The target was a nuclear transport factor 2 family protein from Rhodococcus.

Target sequence: MTNVMSNLTTTEEQIQWLTDRAQIHDLVLQYARTADTKDYQGYANLFTDDGRILWPHGQIDKKDIARSIAVILGPFERTHHLFANIGIEIEGDVARSNHYLQAVHVESAENSGDHADIGGWYNNHYRRTPDGWKIVSVELNFIWSGGSEFNPGNPAQ

Starting nanobody, numbered sequentially like the target: DVQLVESGGGLVQPGGSLRLSCAASGDIRFVLEMGWYRQAPGKQRELVATIGVLGAKYYADSVKGRFTISRDNAKNTVYLQMNSLRPEDTAVYYCNAEAIRRTSPAGEYWGQGTLVTVSS

Co-folded model of the target and the binder:
């Protein structure tokens, strides 16, 4: 069920929805920022204690997120995650988002024209906690990959 | 309770080619990294190549340009294409993976090895 601001009957309900939406939008942005600044503990802290990352062929639970992201992204000297087309649906203390990803992976800043890229989209779930909104799950749906040979070739990522 | 099973070893003449495969199975939640090590008789085990889930690759200097690592994430399988083989490539080749199980923290797992012999 999609909650949009026009369906709310009071100004207080509308303000709460806008505030909740802004906090969830900030989580999407912090997800990219923590990954790209190599703040992998900060990245993991965006998740609930029962949070997880869902991959087409596996999942990573909260206790393993910081280490796993460090292993996955750490080999690249620089990364650049760009999110767009962000839809957010809020229902009480839970929410969902759907948003597009373009991610650039640069092995060496000295040869930044050599980069490997991923395009896809996220389906995320969120929960309101005593510490604010947190990510319950992310699901990355890969659409394409391309670029330098260090990230070619396996379409079933 | 993760098993790594290598295949594809054998006897080959210098200049020849072999393709190694290694499939991970069992209680696997996610495979972070896979790779190949080798150990010649009387020598220490050495890293040959690794590949991350996003395709980041590492090769030892001694095999660059001759060996190609790849992985199929759907099958949790890593491959090593070995071209232009030399007698010094003779070794037992071991599959390695860093993986997360359902019931334990992430850990490192090894296969039992497959023998590659490069000889005339």
């Amino acid at each position: 069920m999609t909650n949009v601001m026009s369906n709310l009957t009071t100004t207080e309900e509308q303000i709460q929805w806008l505030t909740d939406r802004a906090q969830i939008h900030d989580l999407v942005l912090q997800y990219a920022r923590t990954a790209d600044t190599k703040d992998y503990q900060g990245y993991a802290n965006l998740f609930t204690d029962d949070g997880r990352i869902l991959w087409p062929h596996g999942q990573i639970d909260k206790k393993d997120i910081a280490r796993s992201i460090a292993v996955i992204l750490g080999p690249f000297e620089r990364t650049h995650h760009l999110f767009a087309n962000i839809g957010i649906e809020i229902e009480g203390d839970v929410a969902r988002s759907n948003h597009y990803l373009q991610a650039v992976h640069v092995e060496s800043a000295e040869n930044s024209g050599d980069h490997a890229d991923i395009g896809g989209w996220y389906n995320n779930h969120y929960r309101r906690t005593p510490d604010g909104w947190k990510i319950v799950s992310v699901e990355l749906n890969f659409i394409w990959s391309g670029g330098s040979e260090f990230n070619p070739g396996n379409p079933a990522q | 309770d993760v098993q790594l099973v290598e295949s594809g070893g054998g006897l080959v003449q210098p200049g020849g080619s072999l393709r190694l495969s290694c499939a991970a199975s069992g209680d696997i939640r996610f495979v972070l990294e896979m790779g190949w090590y080798r150990q010649a008789p009387g020598k220490q085990r050495e890293l040959v190549a690794t590949i991350g889930v996003l395709g980041a690759k590492y090769y030892a200097d001694s095999v660059k340009g001759r060996f190609t690592i790849s992985r199929d994430n759907a099958k949790n399988t890593v491959y090593l294409q070995m071209n232009s083989l030399r007698p010094e490539d003779t070794a037992v080749y071991y599959c390695n993976a860093e993986a997360i199980r359902r019931t334990s923290p992430a850990g490192e797992y090894w296969g039992q090895g497959t023998l590659v012999t490069v000889s005339s």

Every structure and outcome here was computed, and none rests on a binding measurement.

The first variant combined A56→M and Y58→F in the binder's CDR2 with E98→D in CDR3, and it underperformed the starting design in silico. The binder took up a different pose. M56 traded the target's P75 for H105 and A116 while keeping F76, and F58 reached P75, F76, F150 and P152, where tyrosine had made no steady contact. D98, however, lost the salt bridge to the target's R67. That loss may have outweighed the new packing, but the changed pose made the cause hard to assign.

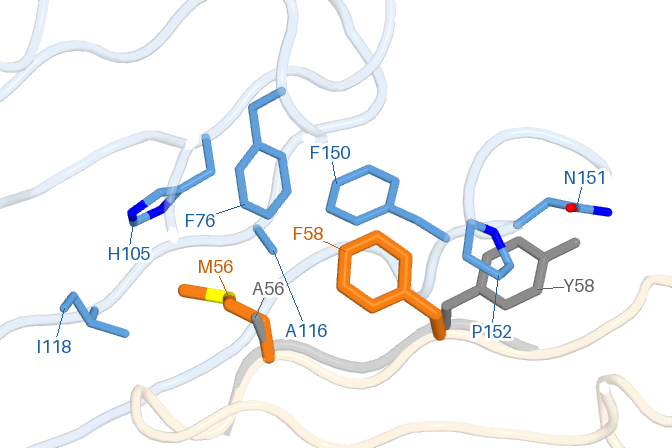
A56→M and Y58→F near the target's F76, H105 and F150, with the old binder laid onto the new pose, old side chains gray, new ones orange and target residues blue. Each close-up shows one of several predicted models, with close polar atoms joined by dashes; the description keeps to bonds found in a majority of the models.

R29→F in CDR1, paired with A106→D in CDR3, underperformed the start by a wide margin in silico. No reliable pose emerged. R29 had formed a backbone hydrogen bond with the target's Q59 and a salt bridge with its D61, while A106 had rested against the target's R67. Phenylalanine cannot form that salt bridge, and aspartate put a charge where a methyl group had sufficed; either could have contributed.

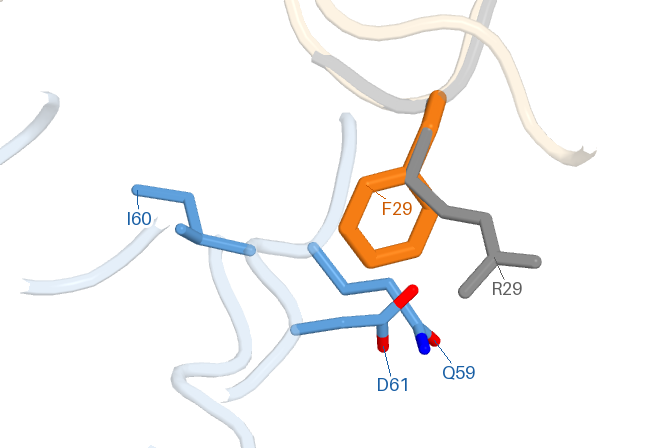
R29→F laid onto the earlier pose, beside the target's Q59, I60 and D61.

With F30→Q in CDR1 and A56→Y in CDR2, the next variant fell far short of the start in silico. It could not be placed with confidence. F30 had covered the target's W55, G58, I60 and I72, a largely nonpolar surface that probably suited a polar amide poorly. Tyrosine may also have been too bulky and rigid for alanine's place against the target's P75 and F76.

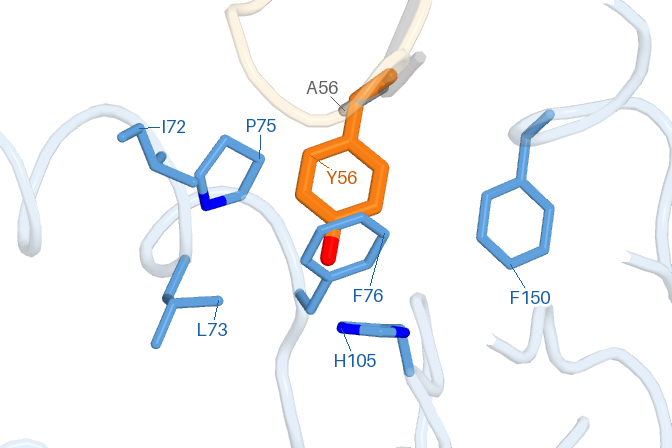
A56→Y laid onto the earlier pose, near the target's P75, F76 and H105.

A variant carrying R29→S in CDR1, Y58→F in CDR2 and I100→V in CDR3 outperformed the start in silico. S29 gave up the salt bridge but kept the backbone pairing with the target's Q59 and added a hydrogen bond to that residue's backbone, which suggested that charge was dispensable here. V100 stayed against the target's D64 and let go of I60. F58, like the tyrosine before it, had no stable partner. Elsewhere, the binder's L32 gained the target's V71, and its A56 lost P75. No edit could be credited alone, and all three went forward in the best design so far.

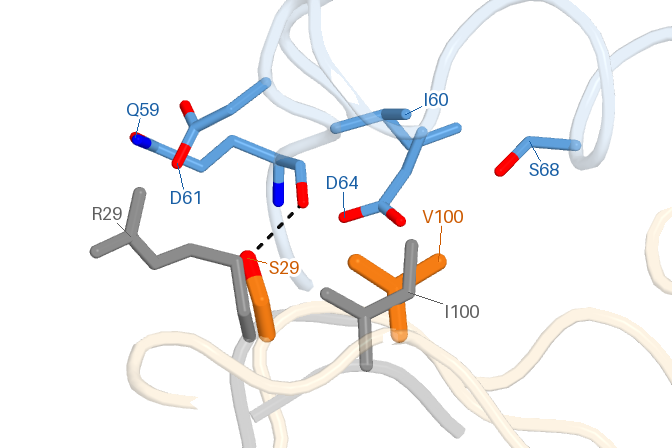
R29→S and I100→V beside the target's Q59, I60, D61 and D64.

F30→H and L54→N, in CDR1 and CDR2, together underperformed the best design so far severely in silico. The model found no dependable pose. F30 had lain against the target's W55, G58 and I60, and L54 against W55, I72, F76 and H105. Both replacements were more polar, and burying such groups without hydrogen-bond partners is costly, a likely reason for the drop.

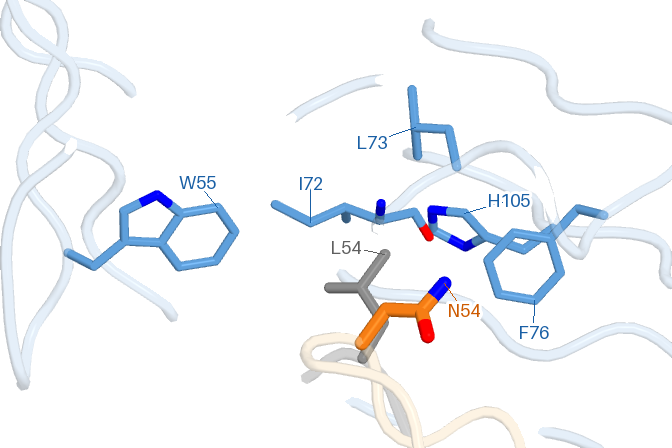
L54→N laid onto the earlier pose, among the target's W55, I72, F76 and H105.

The pair F30→L and A56→M outperformed the best design so far in silico. L30 kept the target's W55 and I60, dropping G58. Where alanine had reached only the target's F76, the long, flexible methionine also extended to H105 and A116. The surrounding interface grew too: the binder's F58 met F76, its framework L47 met P152, and its K57 formed a backbone hydrogen bond with F150. Fuller nonpolar packing around CDR2 plausibly helped, though the edits were not separated. Both were carried forward.

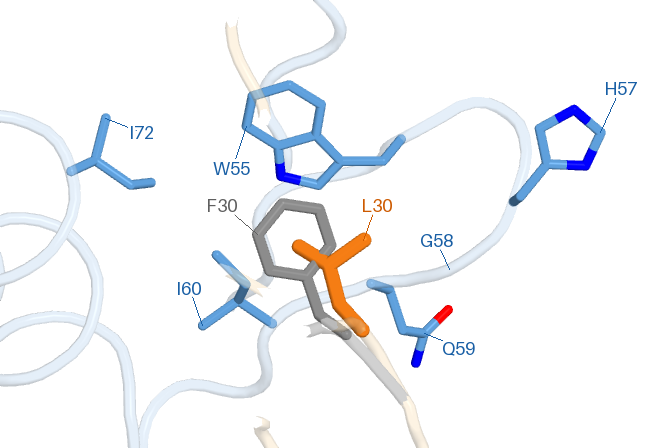
F30→L beside the target's W55, G58, I60 and I72.

V53→I in CDR2 with P105→K in CDR3 performed about level with the best design so far in silico. I53 lay on the target's W55 and I72 just as valine had, and position 105 only grazed the target's D64 with either side chain. The binder's M56 and K57 picked up the target's D117 and E149, respectively, while S29 lost its backbone pairing with Q59. Both positions appeared to allow some latitude, but neither edit was kept.

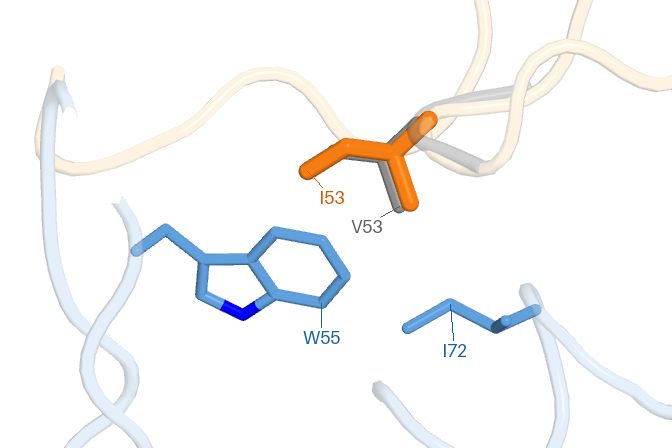
V53→I next to the target's W55 and I72.

Next came L32→R in CDR1, Y59→L in CDR2 and G107→Q in CDR3, which greatly underperformed the best design so far in silico. The resulting pose was too uncertain to interpret. L32 had sat on the target helix at S68, V71 and I72, an unpromising place for a long, charged side chain. Y59 had lain against the target's E149 and paired with the backbone of F150, whereas G107 had only brushed R67. Any of the three edits could have been responsible.

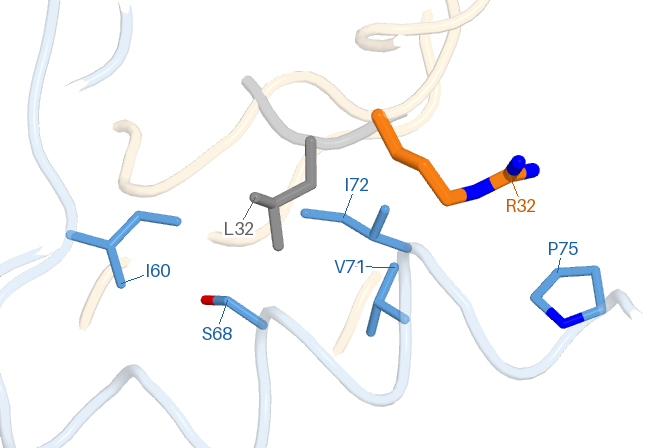
L32→R near the target's S68, V71 and I72.

M56→G and Y59→W in CDR2, together with E98→S in CDR3, left the binder far behind the best design so far in silico. Glycine gave up methionine's packing on the target's F76, H105 and A116, scarcely reaching F150. W59 only skimmed the target's E149 and P152 and lost the backbone bond to F150. S98 had no salt bridge to the target's R67 and little contact with V71. The binder's L47 and F58 also came away from P152, although K57 gained E149. These widespread losses probably added up.

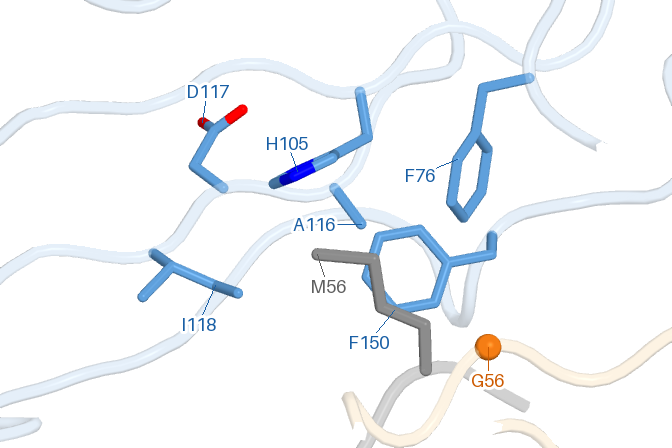
M56→G near the target's F76, H105, A116 and F150.

L32→R was tried again, now with S104→T and G107→N in CDR3, and the variant heavily underperformed the best design so far in silico. It had no trustworthy pose. Previously, S104 had hydrogen-bonded to the target's K63 through the backbone, and G107 had been marginal at R67. The recurrence cast suspicion on arginine against the target's V71 and I72. However, both variants also replaced G107, whose backbone freedom may have mattered to the loop.

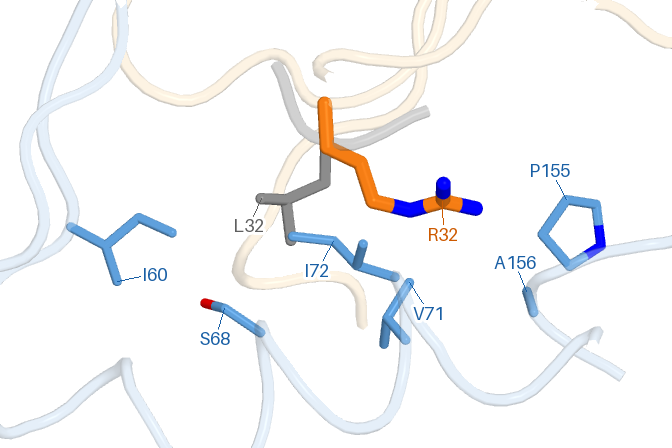
L32→R with the target's I60, S68, V71 and I72.

The neighboring CDR2 edits F58→N and Y59→F underperformed the best design so far in silico. F58 had by now spread across the target's P75, F76, E107, F150 and P152, whereas asparagine merely brushed E107. F59 retained neither the contact with the target's E149 nor the backbone bond to F150. The binder's K57 lost its own bond to F150, L47 lost P152, and M56 lost A116. The ring at 58, perhaps aided by the hydroxyl at 59, seemed to have held this target loop against the binder.

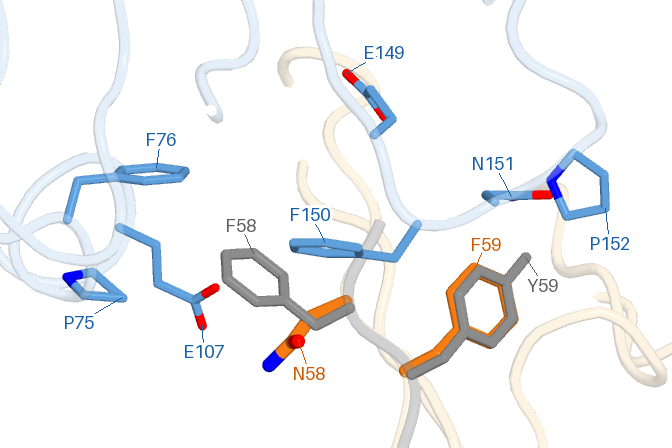
F58→N and Y59→F near the target's P75, F76, E107, E149, F150 and P152.

Combining L30→F, a return to the starting residue, with E108→D in CDR3 gave a variant that sharply underperformed the best design so far in silico. Unlike leucine on the target's W55 and I60, F30 only grazed Q59. The binder's S29 lost a hydrogen bond to Q59, and its framework met the target's H57 through N73 instead of A74. Position 108 had no lasting target contact before or after. Phenylalanine had packed well in earlier designs, so its fit may have depended on context, or E108 may have mattered indirectly.

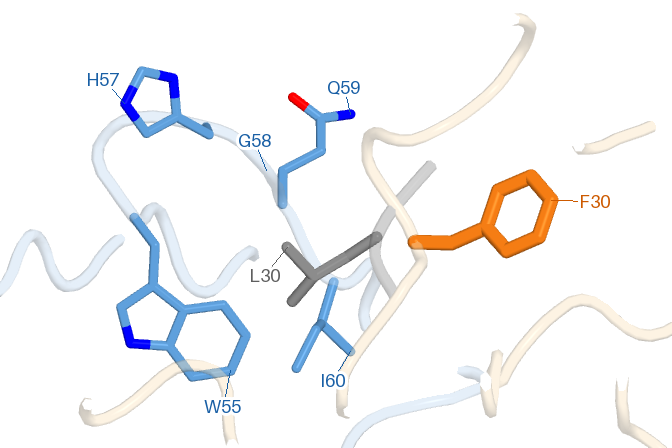
L30→F beside the target's W55, H57, Q59 and I60.

Two CDR1 edits, S29→Q and L32→Y, underperformed the best design so far by a large margin in silico. No convincing placement was found. Glutamine may have been unable to reproduce serine's close hydrogen bond to the target's Q59, although the longer arginine had been accommodated there. Tyrosine, meanwhile, brought a large ring and a hydroxyl to leucine's seat on the target's S68, V71 and I72.

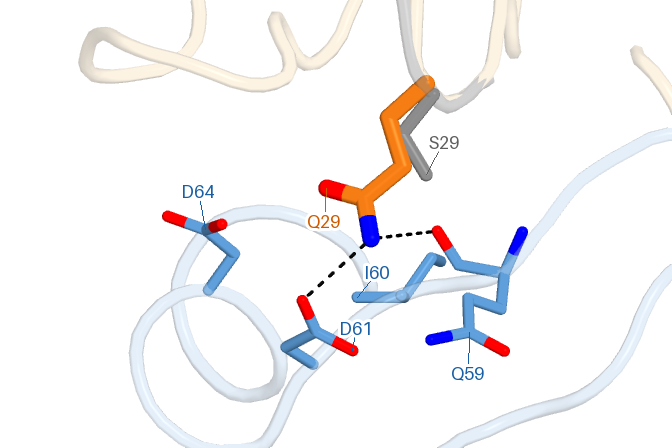
S29→Q near the target's Q59, I60, D61 and D64.

For L30→V with P105→A, the in silico result was essentially a tie with the best design so far. V30 retained the target's W55 and I60 and also touched G58 and Q59, while the binder's S29 lost its backbone pairing with Q59. A105 remained at the fringe of the target's D64. A smaller aliphatic side chain thus seemed adequate at 30, but the edits were not adopted.

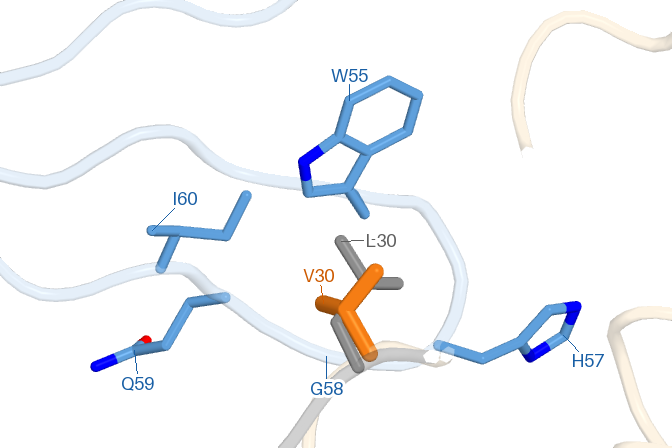
L30→V beside the target's W55, G58, Q59 and I60.

V53→N and M56→D, both in CDR2, drastically underperformed the best design so far in silico. The binder had no well-defined pose. Valine had rested on the target's W55 and I72, and methionine on its F76, H105 and A116. An amide and a carboxylate would both have to shed water to occupy these largely nonpolar sites, probably with little in return.

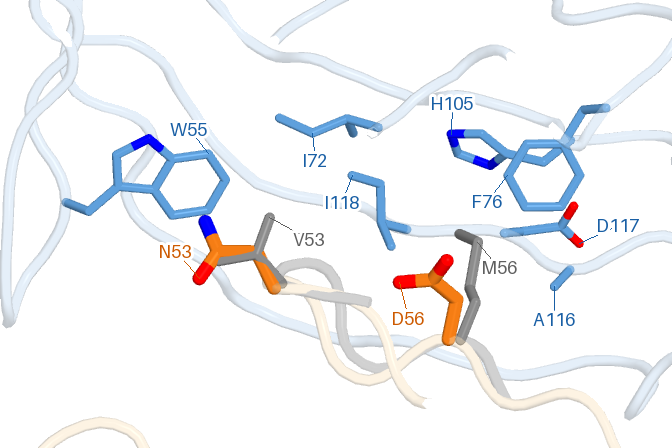
V53→N and M56→D laid onto the earlier pose, near the target's W55, I72, F76, H105 and A116.

The CDR3 pair V100→I and E108→A came out far below the best design so far in silico. Its pose could not be established. V100 had lain against the target's D64, and E108 had lacked any steady target contact, so the old contacts explained little. Isoleucine had fitted at 100 in the starting design. As both variants altering E108 fared badly, that glutamate may have supported the binder's own loop, though it was never changed alone.

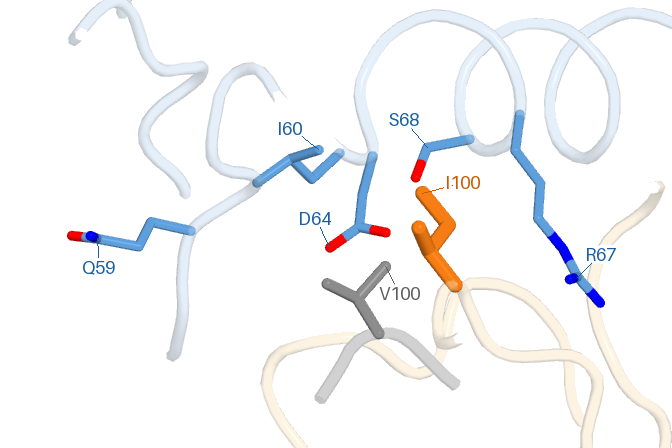
V100→I laid onto the earlier pose, near the target's I60, D64 and R67.

L32→F in CDR1 plus A106→S in CDR3 strongly underperformed the best design so far in silico. F32 still met the target's S68, V71 and I72, and S106 replaced alanine's packing on the target's R67 with a hydrogen bond. These contacts did not account for so large a drop. Crowding by the ring was one possibility, consistent with the other large replacements at 32.

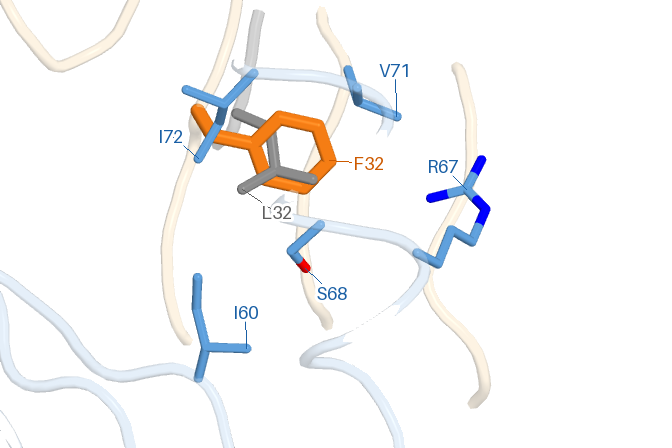
L32→F against the target's S68, V71 and I72.

A variant with E98→D and R101→N in CDR3 outperformed the best design so far in silico. Unlike in the first variant, D98 kept the salt bridge to the target's R67, and it stayed against V71. N101 lost the backbone hydrogen bond that arginine had made to the target's K63 and only skirted K63 and D64. The contacts offered no clear reason for the gain. A shorter acid may have held the bridge with less flexibility, or removing a positive charge near K63 and R67 may have eased repulsion. Both edits were kept.

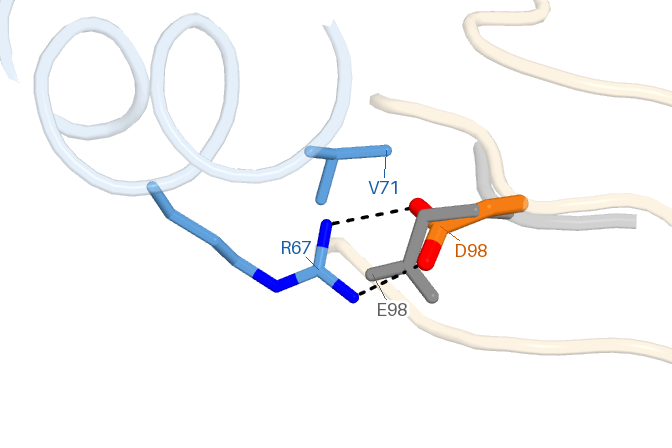
E98→D beside the target's R67 and V71.

That variant was the best overall. It carried R29→S, F30→L, A56→M, Y58→F, E98→D, I100→V and R101→N, had a confidently predicted interface, and far outperformed the starting design in silico. A56→M, Y58→F and E98→D had underperformed together on the starting sequence, so their value apparently depended on the other residues present.

Final sequence: DVQLVESGGGLVQPGGSLRLSCAASGDISLVLEMGWYRQAPGKQRELVATIGVLGMKFYADSVKGRFTISRDNAKNTVYLQMNSLRPEDTAVYYCNADAVNRTSPAGEYWGQGTLVTVSS

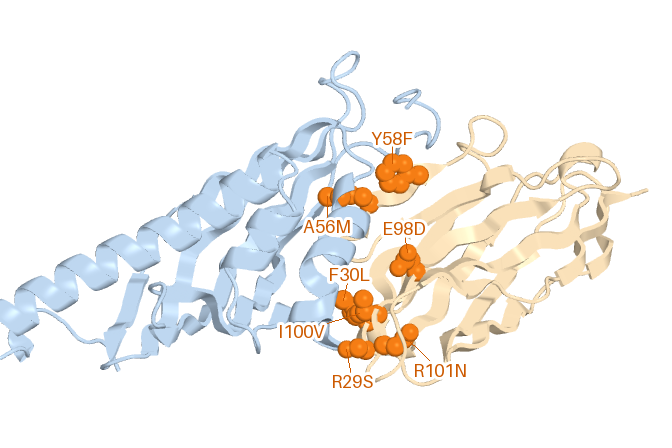
The whole final complex, with the target pale blue, the binder pale orange and side chains that differ from the start shown as orange spheres.

The predictions favored a binder that covered the target's W55, I60, V71 and I72 with medium-sized aliphatic side chains: leucine or valine at 30, leucine at 32 and 54, and valine or isoleucine at 53. In CDR2 they also favored methionine at 56, reaching the target's F76, H105 and A116, and phenylalanine at 58, spanning P75, F76 and the F150–P152 loop. The binder's K57 and Y59 secured that loop through backbone bonds, supported by framework residues L47, D61 and K64.

Around this core, the preferred design had serine at 29 bonding to the target's Q59, an acid at 98 paired with R67, and compact valine and alanine at 100 and 106 against D64 and R67. Position 105 appeared permissive. The predictions argued against polar or charged residues at 30, 53, 54, 56 and 58, larger side chains at 32, and glycine or tyrosine at 56. They also counseled caution in replacing the binder's Y59, G107 or E108. Since every variant combined edits, each of these preferences remained an inference about predicted binding.